# Editing a minibinder against a bacterial hydrolase

The surface this binder covers on 2-pyrone-4,6-dicarboxylate hydrolase is made of neighboring helices and a loop. Leucines, a proline and a tyrosine form a nonpolar patch, with polar and charged side chains around it.

The target sequence: MLGPVFDAHLHIIDPRFPLIENQGYTPDPYTVSNYLYDVDGLGITGGAVVTASFQGTDQSYLLAALETLGRGWVGVAQLDPECTDEEIVALDEAGVRAMRFNLKRGETDVEMLTTQARRVHELVGWHAELYVDASLLLSLEPILAKLPAVSIDHLGLSTQGLPYLLNLVDRGVRVKATGFGRVDLDIVDTLQQIHRVNPEALLFGTDLPGTRAPRPFSETDIDIISGAVGGDLPAVLDGNARAWYRVP

The starting design, a helical minibinder of 89 residues: MKTKREELYEKAEKAAEEVFEERGINLYILSEHADESYEPFYDKLANVVANYYIENYGEPKTEEFIEEFKEVFLEVLDDKFEEIIEERR

Predicted starting complex, target first:
């Protein structure tokens, strides 16, 4: 029986809210009720609802999801550069704790990334979540050096950038142990290497519903993490993320 | 007398140490991930150090110099990894 679990990376696709097509694809609905049904029995008592590329910068769906989920749940937003300080503070009061930047699916203005990430951190203490292949991290270092708090999605996706990803972990960067169906790397080895460098770095998440993933999350992914981190599993499944997202 | 290659080695070592300090690169971590499968990463690192050197020490940005610098930098790095291995014994 698993203890308490914090799901640091899930998506909610609420059909009451508009979606932005991505290359001719619109995802199926995935409501809070769908999510809670799928994870029933895993011991999940909190988590982070993360923005997806299909949802743009209108965060109304996120706020509705957080209201439904209640205490213990936080949001990770994608914001329009024209978003005001007052809007950011309001999102923080509603439970948003981070911004996500998608460096995987398009060319991102890295100067704008730095400006936005520093702004929200200074204003409300949010960290930046980067959806990026670790092979790009070395070239991004001048920008990353300016960011006070960073996490990397899905183990950094591929193995080529692992040496530098581990250097970032040594300096406090967190890594989401998520999306095992999306990655091209040795998962057990990567988990072990990250955990060895910093036992606070790995943050478990389901990445449910796994849109466009070759395979979605399954409970065997928790078994994989257990094998890699051993007796530190409670921290990786719960405590590390609660500290990072500032959730009691 | 120092050879041209020995002079370049000293320049590459100095540039590497400056880049590693500036970027917070921990050589103990890198030394554990130095097998051939990481060659693409080390090629990128060599480019970073070569470009740093050219920009800060005013050398010509020729393909020939960059290729030679990167080759020498990788020798510097291999030597530093060997030092780490010896320290562990």
């Amino acid at each position: 029986m698993l203890g308490p679990v914090f799901d640091a990376h899930l998506h909610i696709i609420d059909p009451r809210f508009p979606l932005i097509e991505n290359q001719g694809y619109t995802p199926d609905p995935y409501t809070v009720s769908n999510y809670l049904y799928d994870v029933d029995g895993l011991g999940i008592t909190g988590g982070a609802v993360v923005t997806a590329s299909f949802q743009g910068t209108d965060q109304s769906y996120l706020l509705a999801a957080l209201e439904t989920l209640g205490r213990g749940w936080v949001g990770v937003a994608q914001l329009d550069p024209e978003c005001t300080d007052e809007e950011i503070v309001a999102l923080d009061e509603a439970g948003v704790r981070a911004m996500r930047f998608n460096l995987k699916r398009g060319e991102t203005d890295v100067e704008m990334l730095t400006t936005q990430a520093r702004r929200v951190h200074e204003l409300v203490g949010w960290h930046a979540e980067l959806y990026v292949d670790a092979s790009l991290l070395l070239s991004l270092e001048p920008i990353l050096a300016k960011l006070p708090a960073v996490s990397i999605d899905h183990l950094g996706l591929s193995t080529q950038g692992l040496p530098y990803l581990l250097n970032l972990v040594d300096r406090g960067v967190r890594v989401k142990a998520t999306g095992f169906g999306r990655v091209d790397l040795d998962i057990v080895d990567t988990l072990q290497q990250i955990h060895r460098v910093n036992p606070e770095a790995l943050l478990f998440g389901t990445d449910l519903p796994g849109t466009r993933a070759p395979r979605p999350f399954s409970e065997t992914d928790i078994d994989i993490i257990s094998g890699a981190v051993g007796g530190d599993l409670p921290a990786v499944l719960d405590g590390n993320a609660r500290a990072w997202y500032r959730v009691p | 007398m120092k050879t041209k290659r020995e002079e370049l080695y000293e320049k590459a070592e100095k540039a590497a140490e400056e880049v590693f300090e500036e970027r917070g690169i921990n050589l103990y971590i890198l030394s554990e991930h130095a097998d051939e499968s990481y060659e693409p990463f080390y090629d990128k690192l060599a480019n970073v150090v070569a470009n740093y050197y050219i920009e800060n020490y005013g050398e010509p940005k020729t393909e020939e110099f960059i290729e030679e610098f990167k080759e020498v930098f990788l020798e510097v790095l291999d030597d530093k990894f060997e030092e780490i291995i010896e320290e562990r014994r």

All structures and outcomes here are computed rather than measured, with each edit's effect inferred from the predicted interface. Each variant is built on the working design, the best one so far. Residues numbered above 100 are the target's, and the others mentioned are the binder's.

Variant 1. With E to D at position 17 and K to Q at position 44, predicted binding surpasses that of the starting design. Position 17 makes no lasting target contact either way. In the binder's third helix, Q44 keeps lysine's hydrogen bond to the backbone of target S135 and adds packing against L138. A neutral amide may sit more comfortably beside that leucine, though the edits are not separated. Both enter the working design.

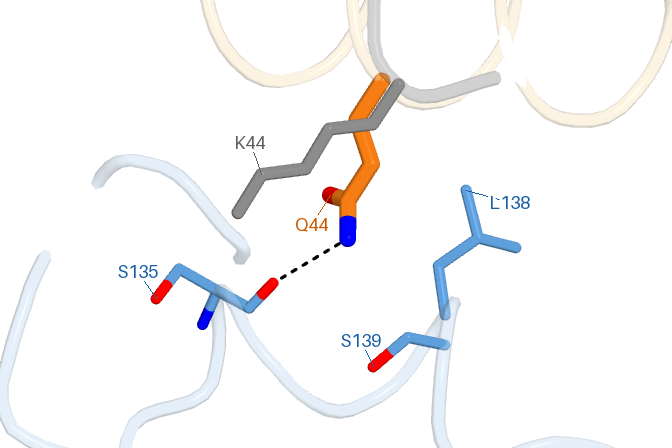
K to Q at position 44, old side chain gray and new orange, with target S135, L138 and S139 in blue. These views use one predicted model apiece and draw its polar contacts as dashes; the description keeps to bonds found in a majority of the models.

Variant 2. Computationally, the binder carrying Q to L at position 44 binds less well than the working design. Leucine still rests against target L138 but cannot hydrogen-bond to S135. The site seems to prefer some polarity, and Q44 stays.

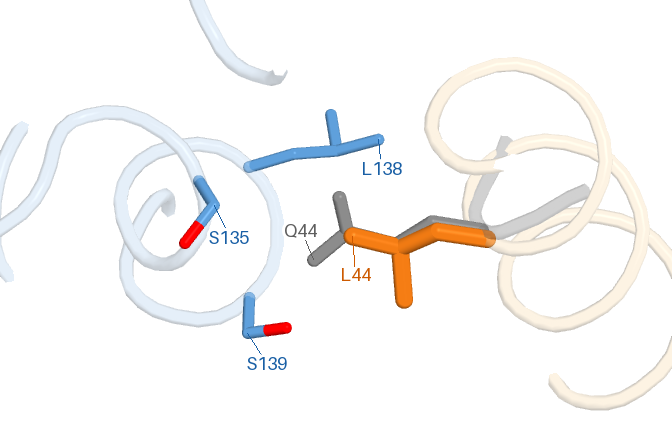
Q to L at position 44, with target S135, L138 and S139.

Variant 3. Together, I to Y at position 25 and Q to Y at position 44 likely disfavor complex formation strongly. In a binder loop, Y25 keeps the contact with target Y164 and adds a hydrogen bond to E141. Y44 bonds to the backbone of L138 instead of S135, while binder R23 and V48 lose their contacts with L138. The bulky rings may displace their neighbors, and neither is kept.

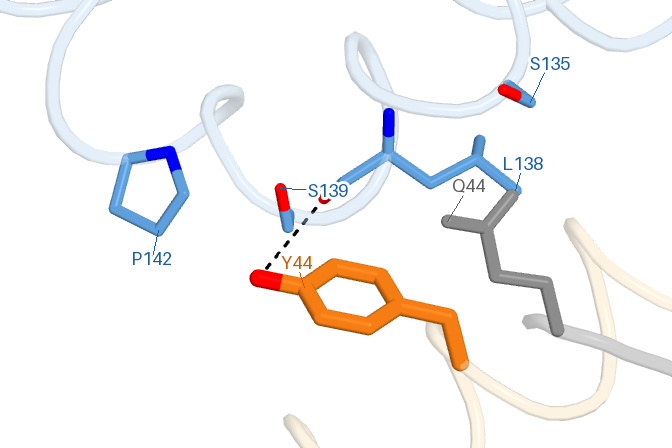
Q to Y at position 44, with target S135, L138, S139 and P142.

Variant 4. With R to N at position 23 and H to L at position 33, modelled binding trails that of the working design. In the first helix, N23 gives up arginine's salt bridge to target E141. In the second, L33 gains contact with L162 but loses histidine's hydrogen bond to Q193. Either polar loss could be responsible, and both edits are dropped.

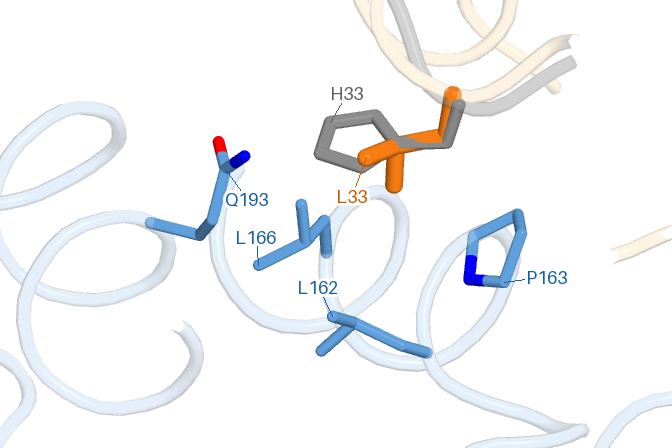
H to L at position 33, with target L162, P163, L166 and Q193.

Variant 5. The binder carrying F to L at position 41 and L to A at position 45 is predicted to bind far less well. From the third helix, F41 spans target L138, P163 and Y164. Leucine falls short of Y164, and A45 only grazes L138, where L45 packed. Shrinking both probably leaves the nonpolar patch poorly covered, so the working design stands.

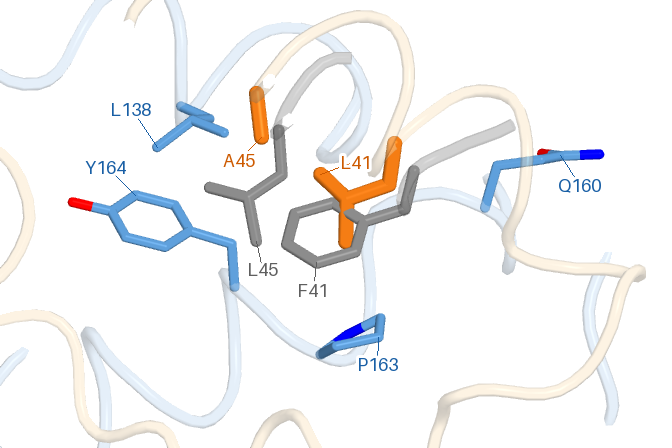
F to L at position 41 and L to A at position 45, with target L138, P163 and Y164.

Variant 6. L to F at position 30 likely favors complex formation. The leucine, in the second helix, meets only target P163, whereas phenylalanine also reaches Y164 and N167. The backbone of binder G24 gains a hydrogen bond to N167 too. The gain belongs to this single edit, plausibly because a broad ring covers more of the patch. F30 is carried forward.

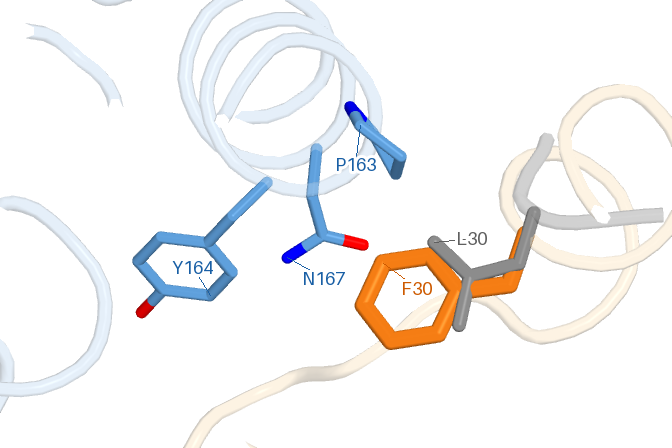
L to F at position 30, with target P163, Y164 and N167.

Variant 7. With P to Y at position 40, predicted binding falls far behind that of the working design. Tyrosine keeps proline's packing against target Q160 and adds a backbone hydrogen bond, while binder Q44 leaves L138. These contacts hardly explain so large a drop. Proline may help shape the start of the third helix, and it stays.

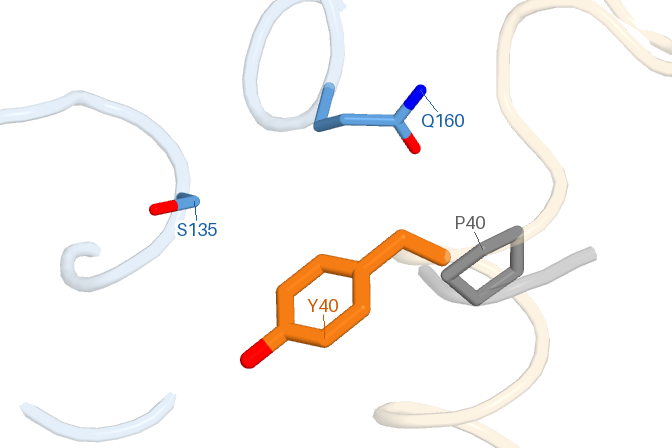
P to Y at position 40, with target S135 and Q160.

Variant 8. Computationally, the binder carrying V to F at position 19 and Y to F at position 42 binds better than the working design. F19 reaches from the first helix to target E141, which valine did not. F42 loses tyrosine's faint touch on P163. Elsewhere, binder Y38 gains a hydrogen bond to T159, while R23 and G24 each lose one. The benefit could come from the new packing or a shift in the binder's seating. Both edits are kept.

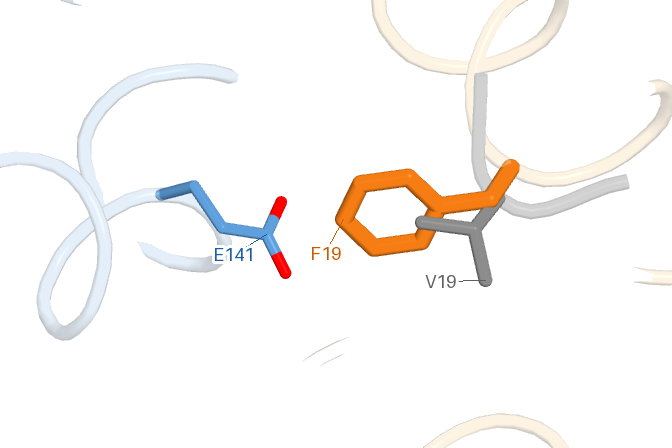
V to F at position 19, with target E141.

Variant 9. N to A at position 26, paired with F to W at position 41, likely disfavors complex formation. In the loop, A26 retains the backbone hydrogen bond to target N167 but loses asparagine's bond to D170. W41 touches the same residues as phenylalanine, although binder P40 comes away from Q160. The missing bond or the larger ring could be the cause, and neither edit is kept.

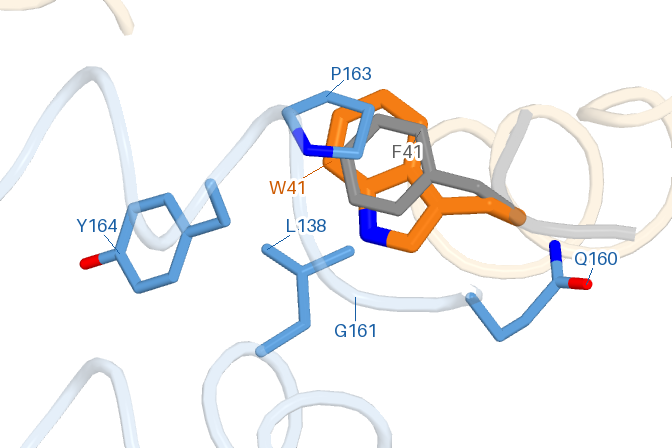
F to W at position 41, with target L138, Q160, P163 and Y164.

Variant 10. With Y to E at position 38, computed binding trails that of the working design. This loop tyrosine hydrogen-bonds to target T159 and lies against Q160 and P163, whereas glutamate holds only P163. A flexible, charged side chain seems a poor substitute for the ring's surface, so Y38 remains.

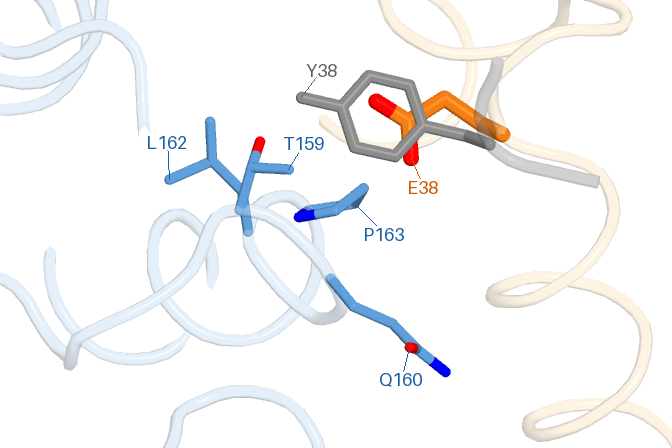
Y to E at position 38, with target T159, Q160 and P163.

Variant 11. The binder carrying P to E at position 40 and F to Y at position 42 is predicted to bind comparably to the working design. E40 meets target Q160 as proline does, and Y42 again brushes P163. Proline therefore appears replaceable, unless the two edits offset each other. Neither is adopted.

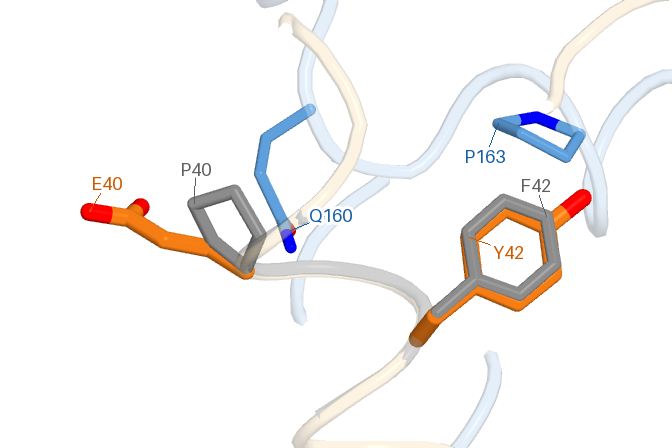
P to E at position 40 and F to Y at position 42, with target Q160 and P163.

Variant 12. F to V at position 19 with F to H at position 41 likely disfavors complex formation by a wide margin. V19 loses target E141. H41 forms hydrogen bonds with T159 and Y164 but stops packing against L138 and Y164. Polar bonds may be a poor trade for nonpolar cover here, though the reversal at position 19 could share the blame. Both phenylalanines stay.

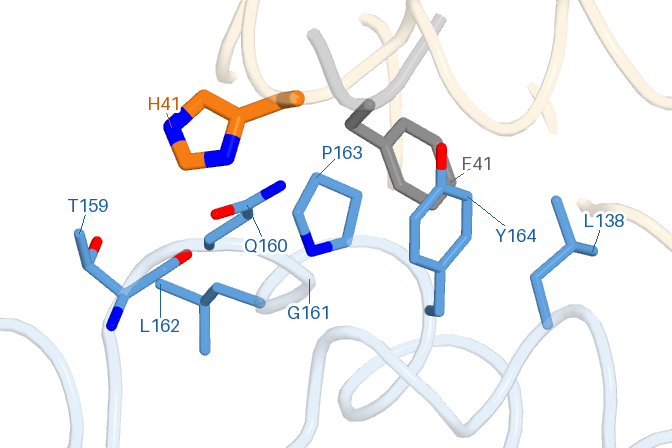
F to H at position 41, with target L138, T159, Q160, P163 and Y164.

Variant 13. With T to S at position 3 and Q to N at position 44, predicted binding resembles that of the working design, which is retained. Position 3 has no stable target contact before or after. The shorter N44 only skims target S135 and L138, so glutamine's hydrogen bond looks dispensable. Being modest in size, polar and uncharged may matter more.

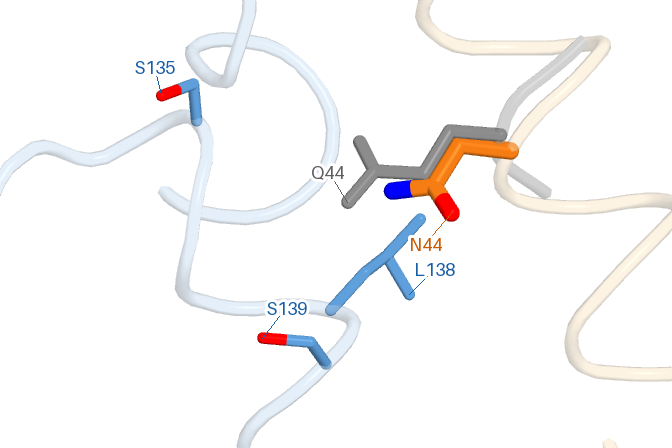
Q to N at position 44, with target S135, L138 and S139.

Variant 14. Computationally, the binder carrying Y to F at position 38 and V to S at position 48 binds about as well as the working design. F38 loses the hydrogen bond but lies against target T159, Q160 and P163, suggesting that the ring matters more than the hydroxyl. In the third helix, S48 gives up most of valine's contact with L138 at no evident cost. The working design is unchanged.

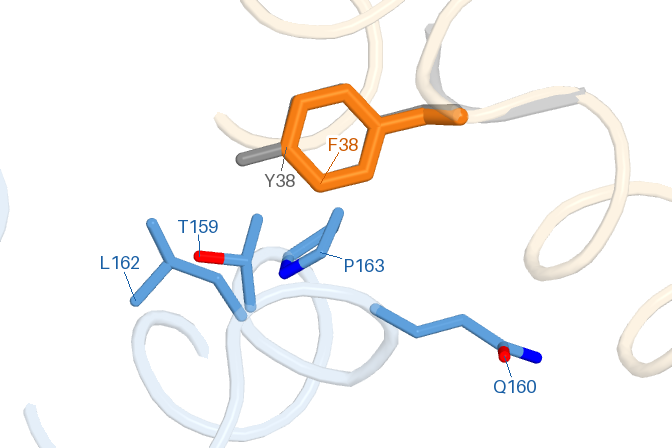
Y to F at position 38, with target T159, Q160 and P163.

Variant 15. N to L at position 26 with Q to R at position 44 likely disfavors complex formation severely. The original amides hydrogen-bond to target D170 and S135. The variant cannot be placed reliably on the target, so no new contacts are available to explain the result. Both edits are discarded.

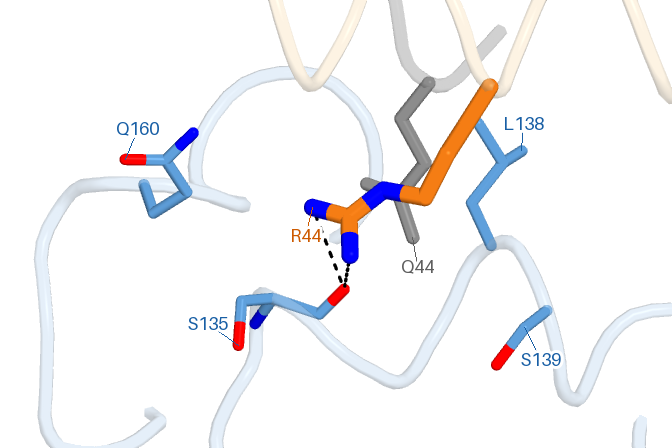
Q to R at position 44, with target S135, L138, S139 and Q160.

Variant 16. With R to N at position 23 and H to L at position 33, now on the updated working design, predicted binding again falls behind. The salt bridge to target E141 and the hydrogen bond to Q193 disappear once more, and binder F19 and Y38 also lose contacts. The repeat suggests that at least one of these polar links is useful. R23 and H33 stay.

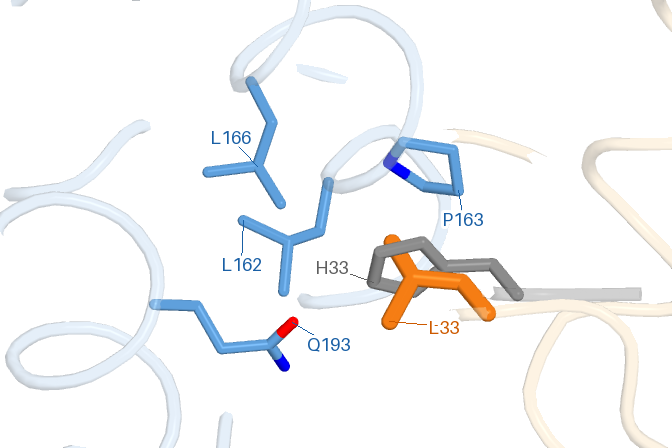
H to L at position 33, with target L162, P163, L166 and Q193.

The best design overall is variant 8: MKTKREELYEKAEKAADEFFEERGINLYIFSEHADESYEPFFDQLANVVANYYIENYGEPKTEEFIEEFKEVFLEVLDDKFEEIIEERR

It carries E to D at position 17, V to F at 19, L to F at 30, Y to F at 42 and K to Q at 44. Its interface is modelled with confidence, and its predicted binding is far better than the starting design's.

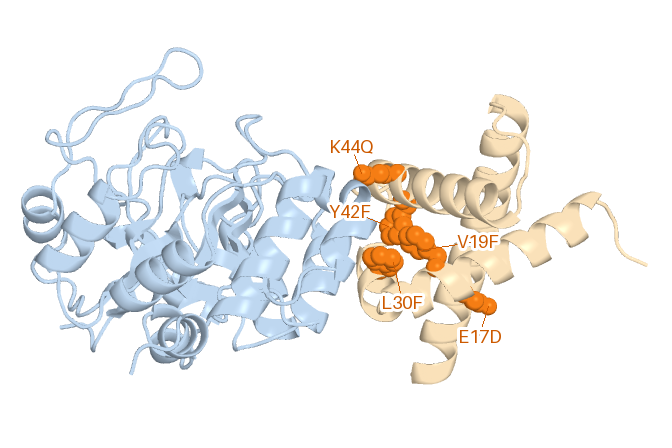
The final complex, target pale blue and binder pale orange, with side chains that differ from the start as orange spheres.

Against this target, the predictions favor aromatic cover over L138, P163 and Y164. That means phenylalanine at binder position 30, tyrosine or phenylalanine at 38, and phenylalanine at 41, where leucine, tryptophan and histidine all fare worse, though always alongside another edit. Binder I29 and L45 add nonpolar packing, and F19 may help beside target E141.

Around that center, the predictions favor keeping binder R23, N26 and H33 as polar partners for target E141, D170 and Q193, on the evidence of paired edits. Position 44 does best with a neutral amide. The choices to avoid are leucine at 44, and probably tyrosine or a positive charge there, along with glutamate at 38, tyrosine at 40, and shrinking 41 and 45 together.